Fitting an antibody to the UPF0235 protein AMS20_00905

How does an antibody grip a surface where acidic and basic side chains lie among threonines and small nonpolar groups? Covering a polar group strips away its water, so the binder must offer a partner in return while still fitting the neighbouring residues. That is the problem posed by the helices and loops of our target, UPF0235 protein AMS20_00905 from Gemmatimonadales.

Target sequence: MQFHVQPRASRTEVVGWHGDAIKVRLAAPPVDGTANAALLTFLADTLDVPRTSVHLVSGSTSRRKRIAITGRSVEEAYRALGLA

Starting antibody Fv: VH: EVQLQQSGPELVQPGASVKISCKTSGYDVTDFIFHWVKQSHGKSLEWIGGIEGYIGIASYKQSFKDKATLTVDKSSSTAYMELNSLTSEDSAVYYCATRGLRYWGQGTLVTVSA VL: DILLTQSPAILSVSPGERVSFSCRASQSVRSARHWFQQRINGSPRLLIEYTKNLASGIPSRFSGSGSGTDFTLTINSVESEDIADYYCQQYPWNRATFGSGTKLEIK

Modelled complex:
Amino acid sequence: MQFHVQPRASRTEVVGWHGDAIKVRLAAPPVDGTANAALLTFLADTLDVPRTSVHLVSGSTSRRKRIAITGRSVEEAYRALGLA
Amino acid sequence: EVQLQQSGPELVQPGASVKISCKTSGYDVTDFIFHWVKQSHGKSLEWIGGIEGYIGIASYKQSFKDKATLTVDKSSSTAYMELNSLTSEDSAVYYCATRGLRYWGQGTLVTVSA
Amino acid sequence: DILLTQSPAILSVSPGERVSFSCRASQSVRSARHWFQQRINGSPRLLIEYTKNLASGIPSRFSGSGSGTDFTLTINSVESEDIADYYCQQYPWNRATFGSGTKLEIK
């Protein structure tokens, strides 16, 4: 799944779409690895999957990130994120 | 199956600190976020904060930022909340919860004596 | 911040009646909406996740609906074991917000 990330937010939340990517505000500083880890933890918690079921495929230094999620269908993930 | 076991009730004096534990069974404490919730007698639930155990990132409601400190201990599979500078307004039941608030501990009563 | 207002504070109904709990958000939200039951001296218990999905082990008389700012929990036929406080909750992990709660009483 593709995400567009805004760090340094007051809270972590899904805010809708940015093109074909899911737009997420992160309550995390844009420090190496910290923002990415916060995003993966947020997704694991929201989707009710182990943290190890969520990992960054690409975009470690980019606002546009591709994340692999196991244990949920795309439809289940969209529903949990409020996008379906 | 999976349970969250909280430490027992606390009777403490004003100005003291208390540390409440939340031990997990059947989980690696690093897999999920652990949330803490306050409920004063007869009142609604109030979110305090949450901590993920993978790298230890905590987030707090602004009103609890100087009151509560959240930690996790991987070796004991236990999440902790420390409350400092206690006053009578801190008297409440405190819950831990995990997996997006799907699983809850039994609650820990904290009573701050006058 | 998003405020969750539940009304009324107390619902008093007879066994077998249909009852609905209202939860209004201060702004439209895309995040999950959950509903919790708390019986006297008990911990909160998840009833409905993601606005409309029945949680594991929850009787089918419970249902949820809503979108935008208005969300509803419904019990189709109230039973005596349903006496409890009910809370709506908006969930992202770093800013969980609970509603003010609605107490269900059985006449």

All structures and binding effects described here come from computational prediction, and none from experiment. Binder residues are labelled heavy or light, and numbering runs sequentially along each chain. Each variant is built on and compared with the parent, the best design so far.

Q: What does light p.Asn94Gln do?

A: It is predicted to leave binding about the same. The longer amide keeps the hydrogen bonds to the backbone and side chain of target Thr12, though it no longer rests against target Arg11. The parent stays.

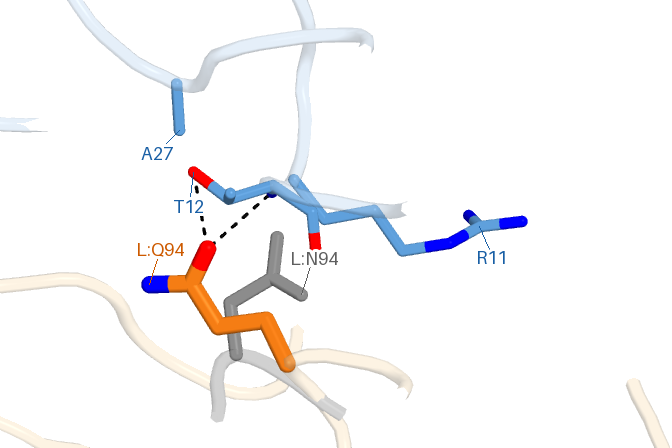
Light p.Asn94Gln near target Arg11 and Thr12, with the parent overlaid on the variant's pose, the old side chain gray, the new one orange and the target blue. Dashes in these pictures mark polar contacts in a single prediction; some don't hold up in repeat predictions, and the text doesn't count them.

Q: What happens with heavy p.Gly100Ser?

A: Predicted binding hardly moves. Glycine hydrogen-bonds to target Asp45 through its backbone, and serine bonds to that residue's backbone and side chain. A small polar group seems to fit without advantage, and is not kept.

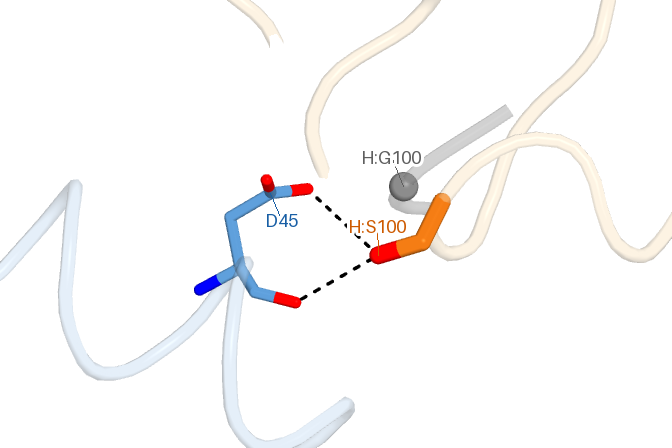
Heavy p.Gly100Ser beside target Asp45.

Q: How does heavy p.Asp31Glu + p.Phe32Leu fare?

A: The pair is predicted to diminish binding and is dropped. In the parent, heavy Asp31 bonds backbone to backbone with target Arg51, and heavy Phe32 lies against target Val49 and Pro50. The variant has no reliable pose, so its contacts cannot explain the loss.

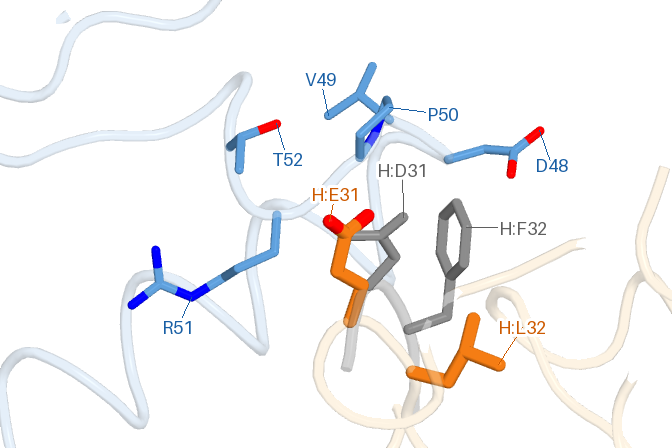
Heavy p.Asp31Glu + p.Phe32Leu near target Val49, Pro50 and Arg51.

Q: What about heavy p.Glu52His + light p.Asn94Leu?

A: Binding is expected to stay level, so the parent remains. Histidine keeps glutamate's contact with target Thr41 and bonds to the backbone of target Ala38. Leucine, lacking an amide, only grazes target Thr12, and heavy Arg102 loses its salt bridge to target Asp48. Gains and losses may cancel.

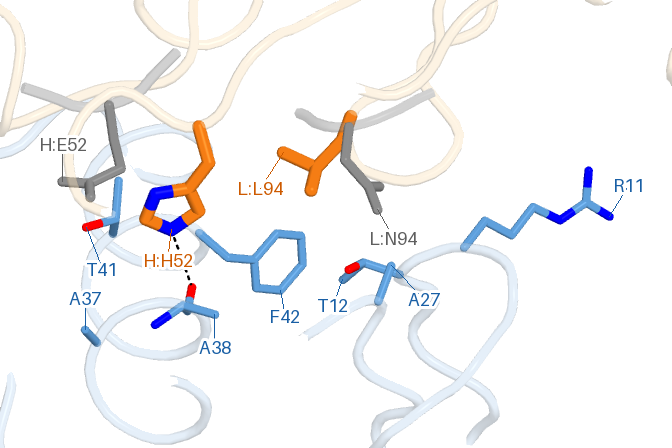
Heavy p.Glu52His + light p.Asn94Leu with target Thr12, Ala38 and Thr41.

Q: What follows from heavy p.Asp31Arg + p.Tyr54Trp + p.Arg99Gly?

A: These changes are predicted to diminish binding greatly and are discarded. No dependable pose emerges. Glycine cannot replace the salt bridge from heavy Arg99 to target Asp48, and the other changes put positive charge and bulk near target Arg51. Any of them could be responsible.

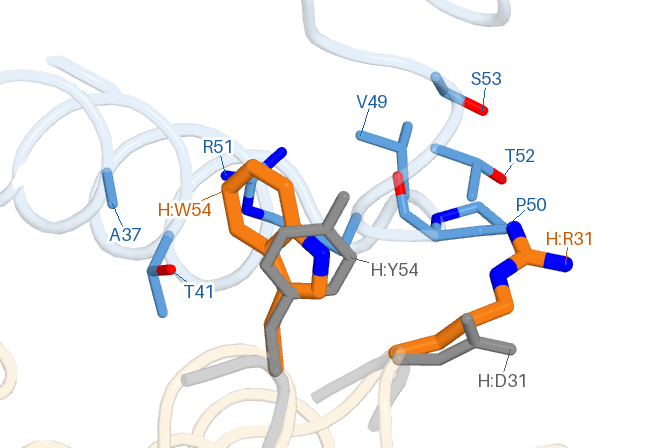
Heavy p.Asp31Arg + p.Tyr54Trp overlaid on the parent's pose, near target Thr41 and Arg51.

Q: Does heavy p.Phe32Met + light p.Pro92Lys alter anything?

A: Modelled binding is essentially unchanged, and neither change is kept. Methionine gives up the ring's contacts with target Val49 and Pro50, and lysine loses proline's contact with target Phe42. Heavy Arg99 settles against target Asp45 and Asp48, perhaps compensating.

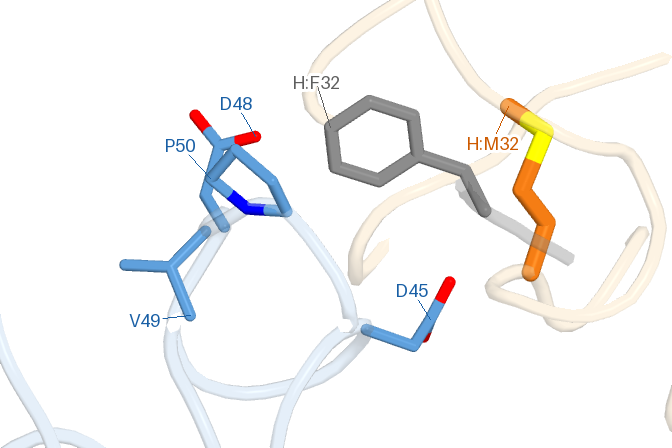
Heavy p.Phe32Met near target Asp45, Val49 and Pro50.

Q: How does heavy p.Asp31Asn + heavy p.Arg102Tyr + light p.Arg30Phe compare?

A: It is predicted to diminish binding sharply, so the parent stands. In the parent, heavy Arg102 pairs with target Asp48 and light Arg30 bonds to the backbone of target Val15. Uncharged rings may be poor substitutes, but without a trustworthy pose the cause stays open.

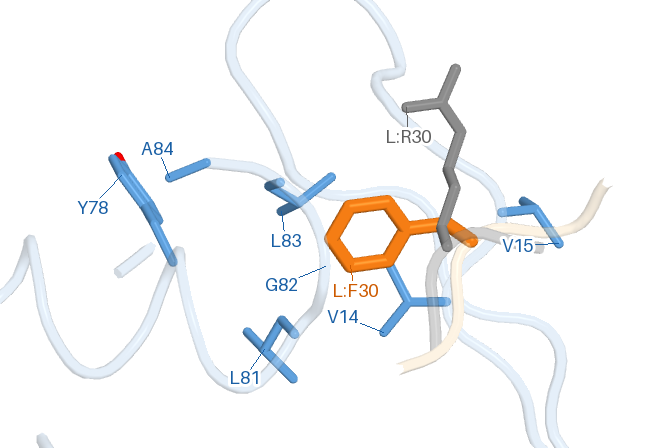
Light p.Arg30Phe overlaid on the parent's pose, near target Val14, Val15 and Leu83.

Q: What comes of heavy p.Asp31Glu + heavy p.Ile33Val + light p.Arg30Gly?

A: Predicted binding holds steady, and the parent is retained. Glutamate only brushes target Arg51, valine keeps target Asp45 but loses Thr41, and glycine lets go of target Val15 and Gly16. Since heavy Glu31 is tolerated here, heavy Leu32 may have caused the earlier loss, though no variant isolates it.

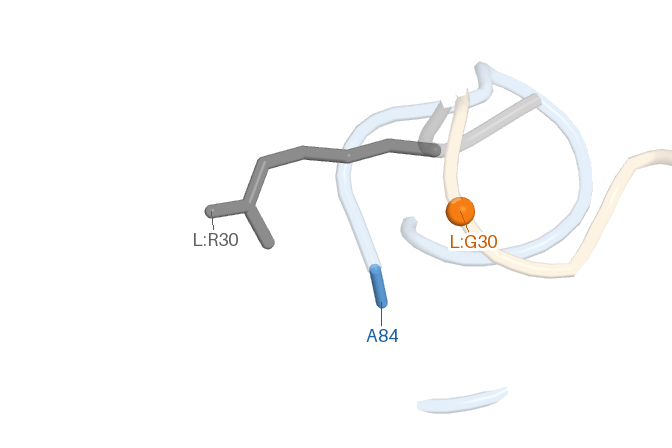
Light p.Arg30Gly near target Ala84, with the parent overlaid on the variant's pose.

Q: What does heavy p.Glu52Asp do?

A: It is predicted to boost binding greatly, and this variant becomes the parent. Glutamate merely leans on target Thr41, whereas aspartate also hydrogen-bonds to it. The charge is the same, so the shorter side chain probably positions the carboxylate to meet the threonine hydroxyl, a bond that histidine also misses. Elsewhere, heavy Phe32 and Arg99 gain contact with target Asp48, while heavy Arg102 loses its salt bridge there.

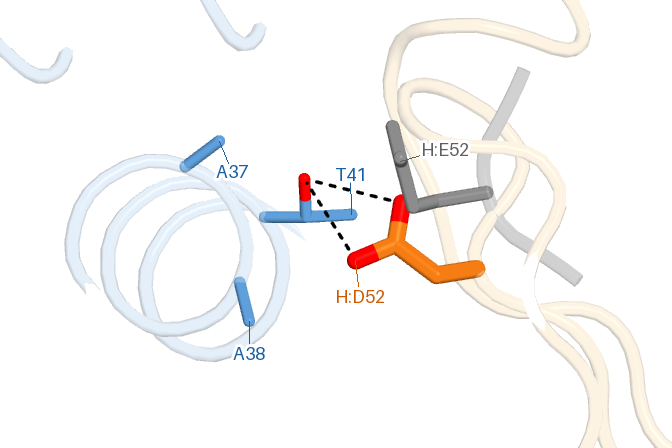
Heavy p.Glu52Asp beside target Ala37, Ala38 and Thr41.

Q: What about heavy p.Phe32Tyr + heavy p.Ile57Phe + light p.Ala32His?

A: Together they are predicted to boost binding, and all pass into the parent. Tyrosine adds a hydrogen bond to the backbone of target Val49. Phenylalanine covers target Ala28 as well as Pro29, a nonpolar patch suited to a ring. Histidine reaches the backbone of target Gly82, where alanine has no lasting contact. The credit cannot be divided among them.

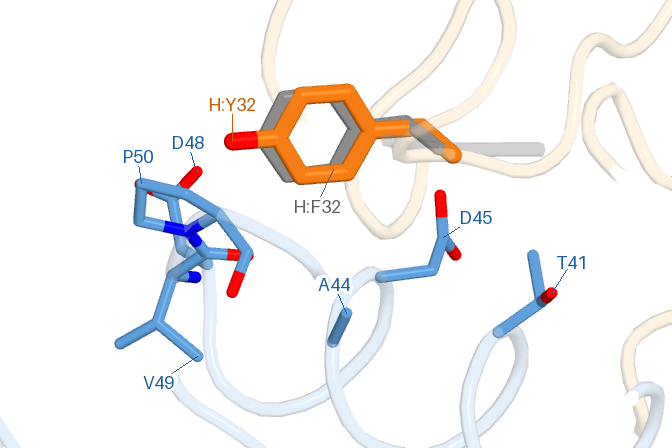
Heavy p.Phe32Tyr with target Ala44, Asp45 and Val49.

Q: How does heavy p.Ile33Ser + light p.Pro92Ala + light p.Asn94Gln fare?

A: The set is predicted to diminish binding severely and is rejected. Serine loses isoleucine's hold on target Phe42 and scarcely reaches Asp45. Alanine leaves target Arg11 and Glu13, glutamine loses the bonds to the backbone of target Ser10 and Thr12, and the antibody shifts. Glutamine alone was neutral in an earlier parent, which casts suspicion on the smaller side chains or the combination.

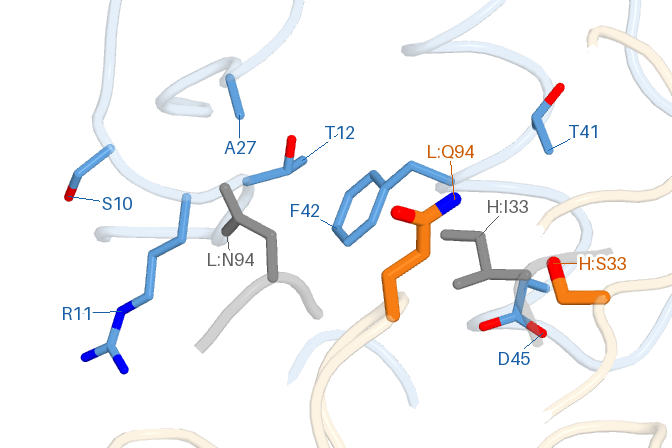
Heavy p.Ile33Ser + light p.Asn94Gln with target Ser10, Thr12, Phe42 and Asp45.

Q: What happens with heavy p.Gly100Arg?

A: Arginine is predicted to diminish binding, so glycine stays. The long side chain touches target Asp45, Thr46 and Asp48 and bonds to the Thr46 backbone, but glycine's bond to Asp45 disappears. The pose moves, and heavy Tyr32 comes away from target Ala44 and Asp45. Given that serine was tolerated, this position probably needs something small.

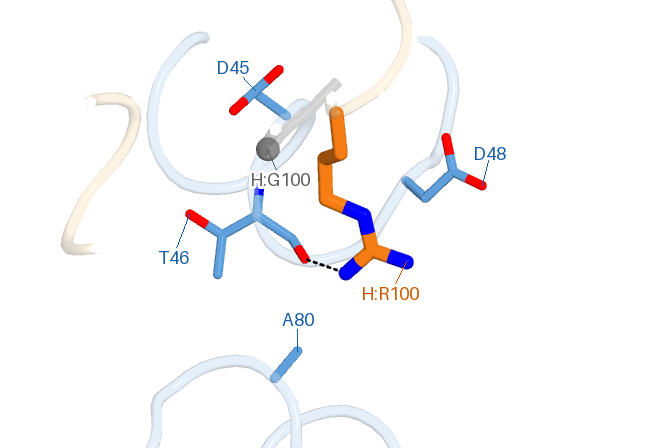
Heavy p.Gly100Arg beside target Asp45, Thr46 and Asp48.

Q: And light p.Pro92Leu?

A: This change is predicted to diminish binding and is left behind. Both residues lie against target Arg11 and Glu13, and light Trp93 even gains interactions, so the contacts do not explain the result.

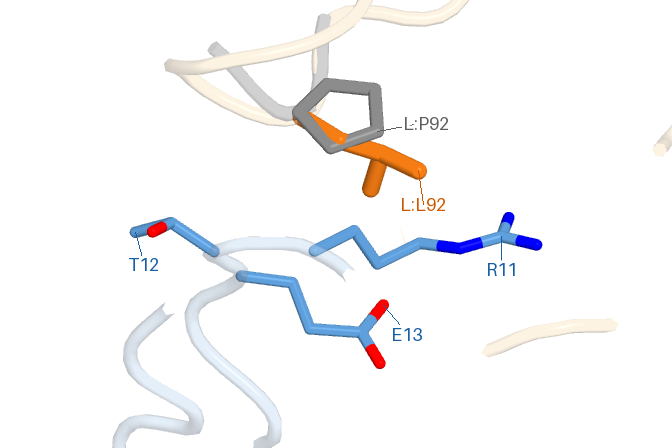
Light p.Pro92Leu near target Arg11, Thr12 and Glu13.

Q: What follows from heavy p.Arg102Asn + heavy p.Tyr103Arg + light p.Tyr50Glu?

A: Predicted binding is greatly diminished, and the parent is unchanged. Neither new heavy residue holds the target, so the bonds from heavy Arg102 to the backbone of target Asp45 and Thr46 vanish. Light Tyr50 spans target Ala80 to Gly82, while glutamate retains only Gly82. Losses on either chain could matter.

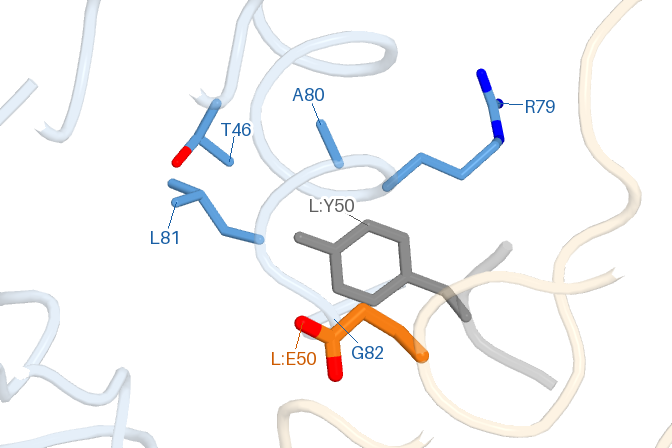
Light p.Tyr50Glu near target Ala80, Leu81 and Gly82.

Q: How does light p.Tyr91Phe + p.Trp93Asn compare?

A: The pair is predicted to boost binding and joins the parent. Tyrosine only skims target Asp45, whereas phenylalanine nestles against target Thr46 and Ala80, whose methyl groups plausibly suit a ring without a hydroxyl. Asparagine gives up tryptophan's contacts with target Thr12 and Phe42. Meanwhile, light Asp1 gains a salt bridge to target Arg11, and light His32 bonds to the backbone of target Arg79. Either change, or both, may drive the gain.

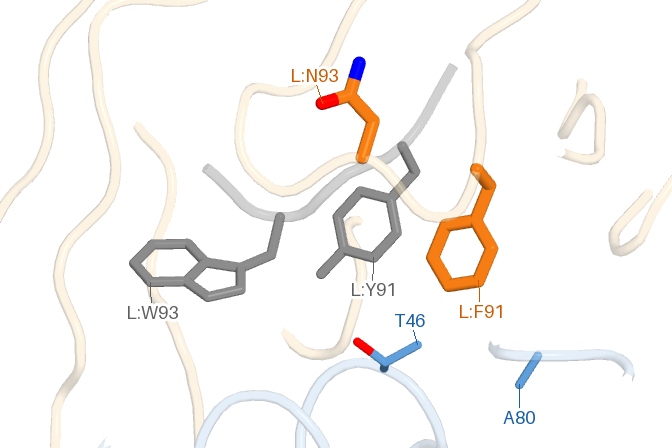
Light p.Tyr91Phe + p.Trp93Asn with target Thr46 and Ala80, the parent overlaid on the variant's pose.

Q: What does heavy p.Tyr32Arg do?

A: It is predicted to diminish binding, and tyrosine is retained. Arginine forms a salt bridge with target Asp48 but lacks the ring's contact with target Ala44. Heavy Asp31 also loses target Pro50, and heavy Arg102 its bond to the backbone of target Asp45. With heavy Arg99 already paired to target Asp48, another positive charge may add too little to offset this.

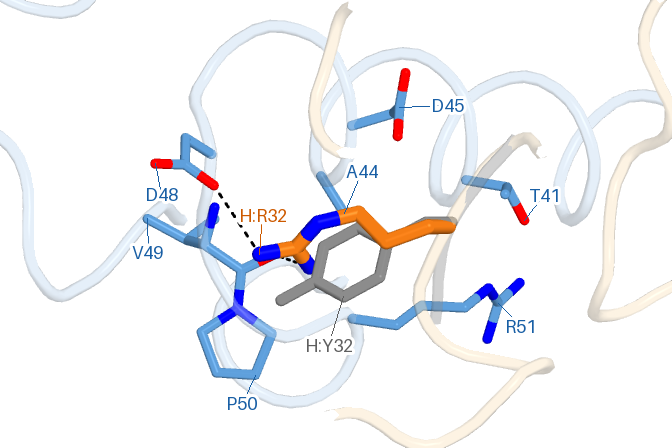
Heavy p.Tyr32Arg with target Ala44, Asp45, Asp48 and Val49.

Q: What comes of heavy p.Tyr54Thr + light p.Pro92Phe + light p.Arg95Glu?

A: The combination is predicted to diminish binding steeply and is not adopted. Threonine trades target Ala37 and Arg51 for a bond to Thr41, while heavy Asp52 loses its own bond there as the pose changes. Phenylalanine loses proline's contact with target Leu81. Glutamate removes a like-charge encounter with target Arg11 but finds no steady partner. No single cause can be separated out.

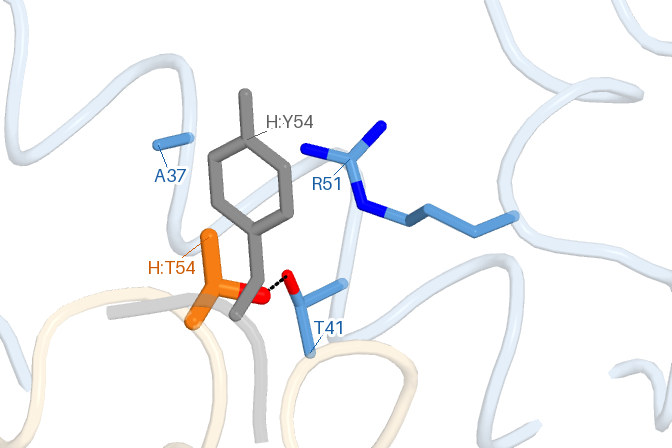
Heavy p.Tyr54Thr near target Ala37, Thr41 and Arg51.

The best design overall carries heavy p.Phe32Tyr + p.Glu52Asp + p.Ile57Phe and light p.Ala32His + p.Tyr91Phe + p.Trp93Asn. Together these are predicted to boost binding greatly over the start, with a confidently modelled interface.

Final sequences: VH: EVQLQQSGPELVQPGASVKISCKTSGYDVTDYIFHWVKQSHGKSLEWIGGIDGYIGFASYKQSFKDKATLTVDKSSSTAYMELNSLTSEDSAVYYCATRGLRYWGQGTLVTVSA VL: DILLTQSPAILSVSPGERVSFSCRASQSVRSHRHWFQQRINGSPRLLIEYTKNLASGIPSRFSGSGSGTDFTLTINSVESEDIADYYCQQFPNNRATFGSGTKLEIK

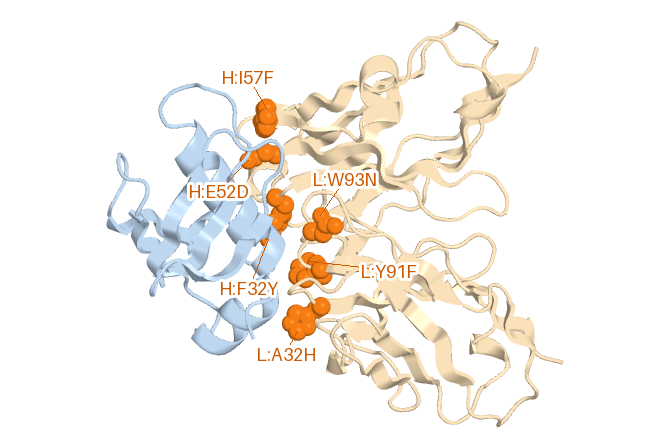
The whole final complex, with the target pale blue, the binder pale orange and the side chains that differ from the start as orange spheres.

What does this target want from a binder? The predictions favor a heavy chain fitted closely to the stretch from target Thr41 to Arg51. The clearest preference is a short carboxylate at heavy 52, hydrogen-bonded to target Thr41. Backbone groups of heavy Ile33, Arg99 and Gly100 hold target Asp45, with a small residue preferred at heavy 100. Heavy Arg99 supplies the positive charge for target Asp48, heavy Arg102 bonds to the nearby target backbone, and tyrosine suits heavy 32 better than arginine does.

Around this core, on the evidence of combined changes, the predictions favor phenylalanine at heavy 57 against target Ala28 and Pro29, phenylalanine at light 91 against target Thr46 and Ala80, and a hydrogen-bonding histidine at light 32. Light 93 does not need a large ring. They argue against arginine at heavy 100, leucine at light 92, and combinations that remove heavy Arg99 or Arg102 or put small polar residues in place of heavy Ile33 or Tyr54.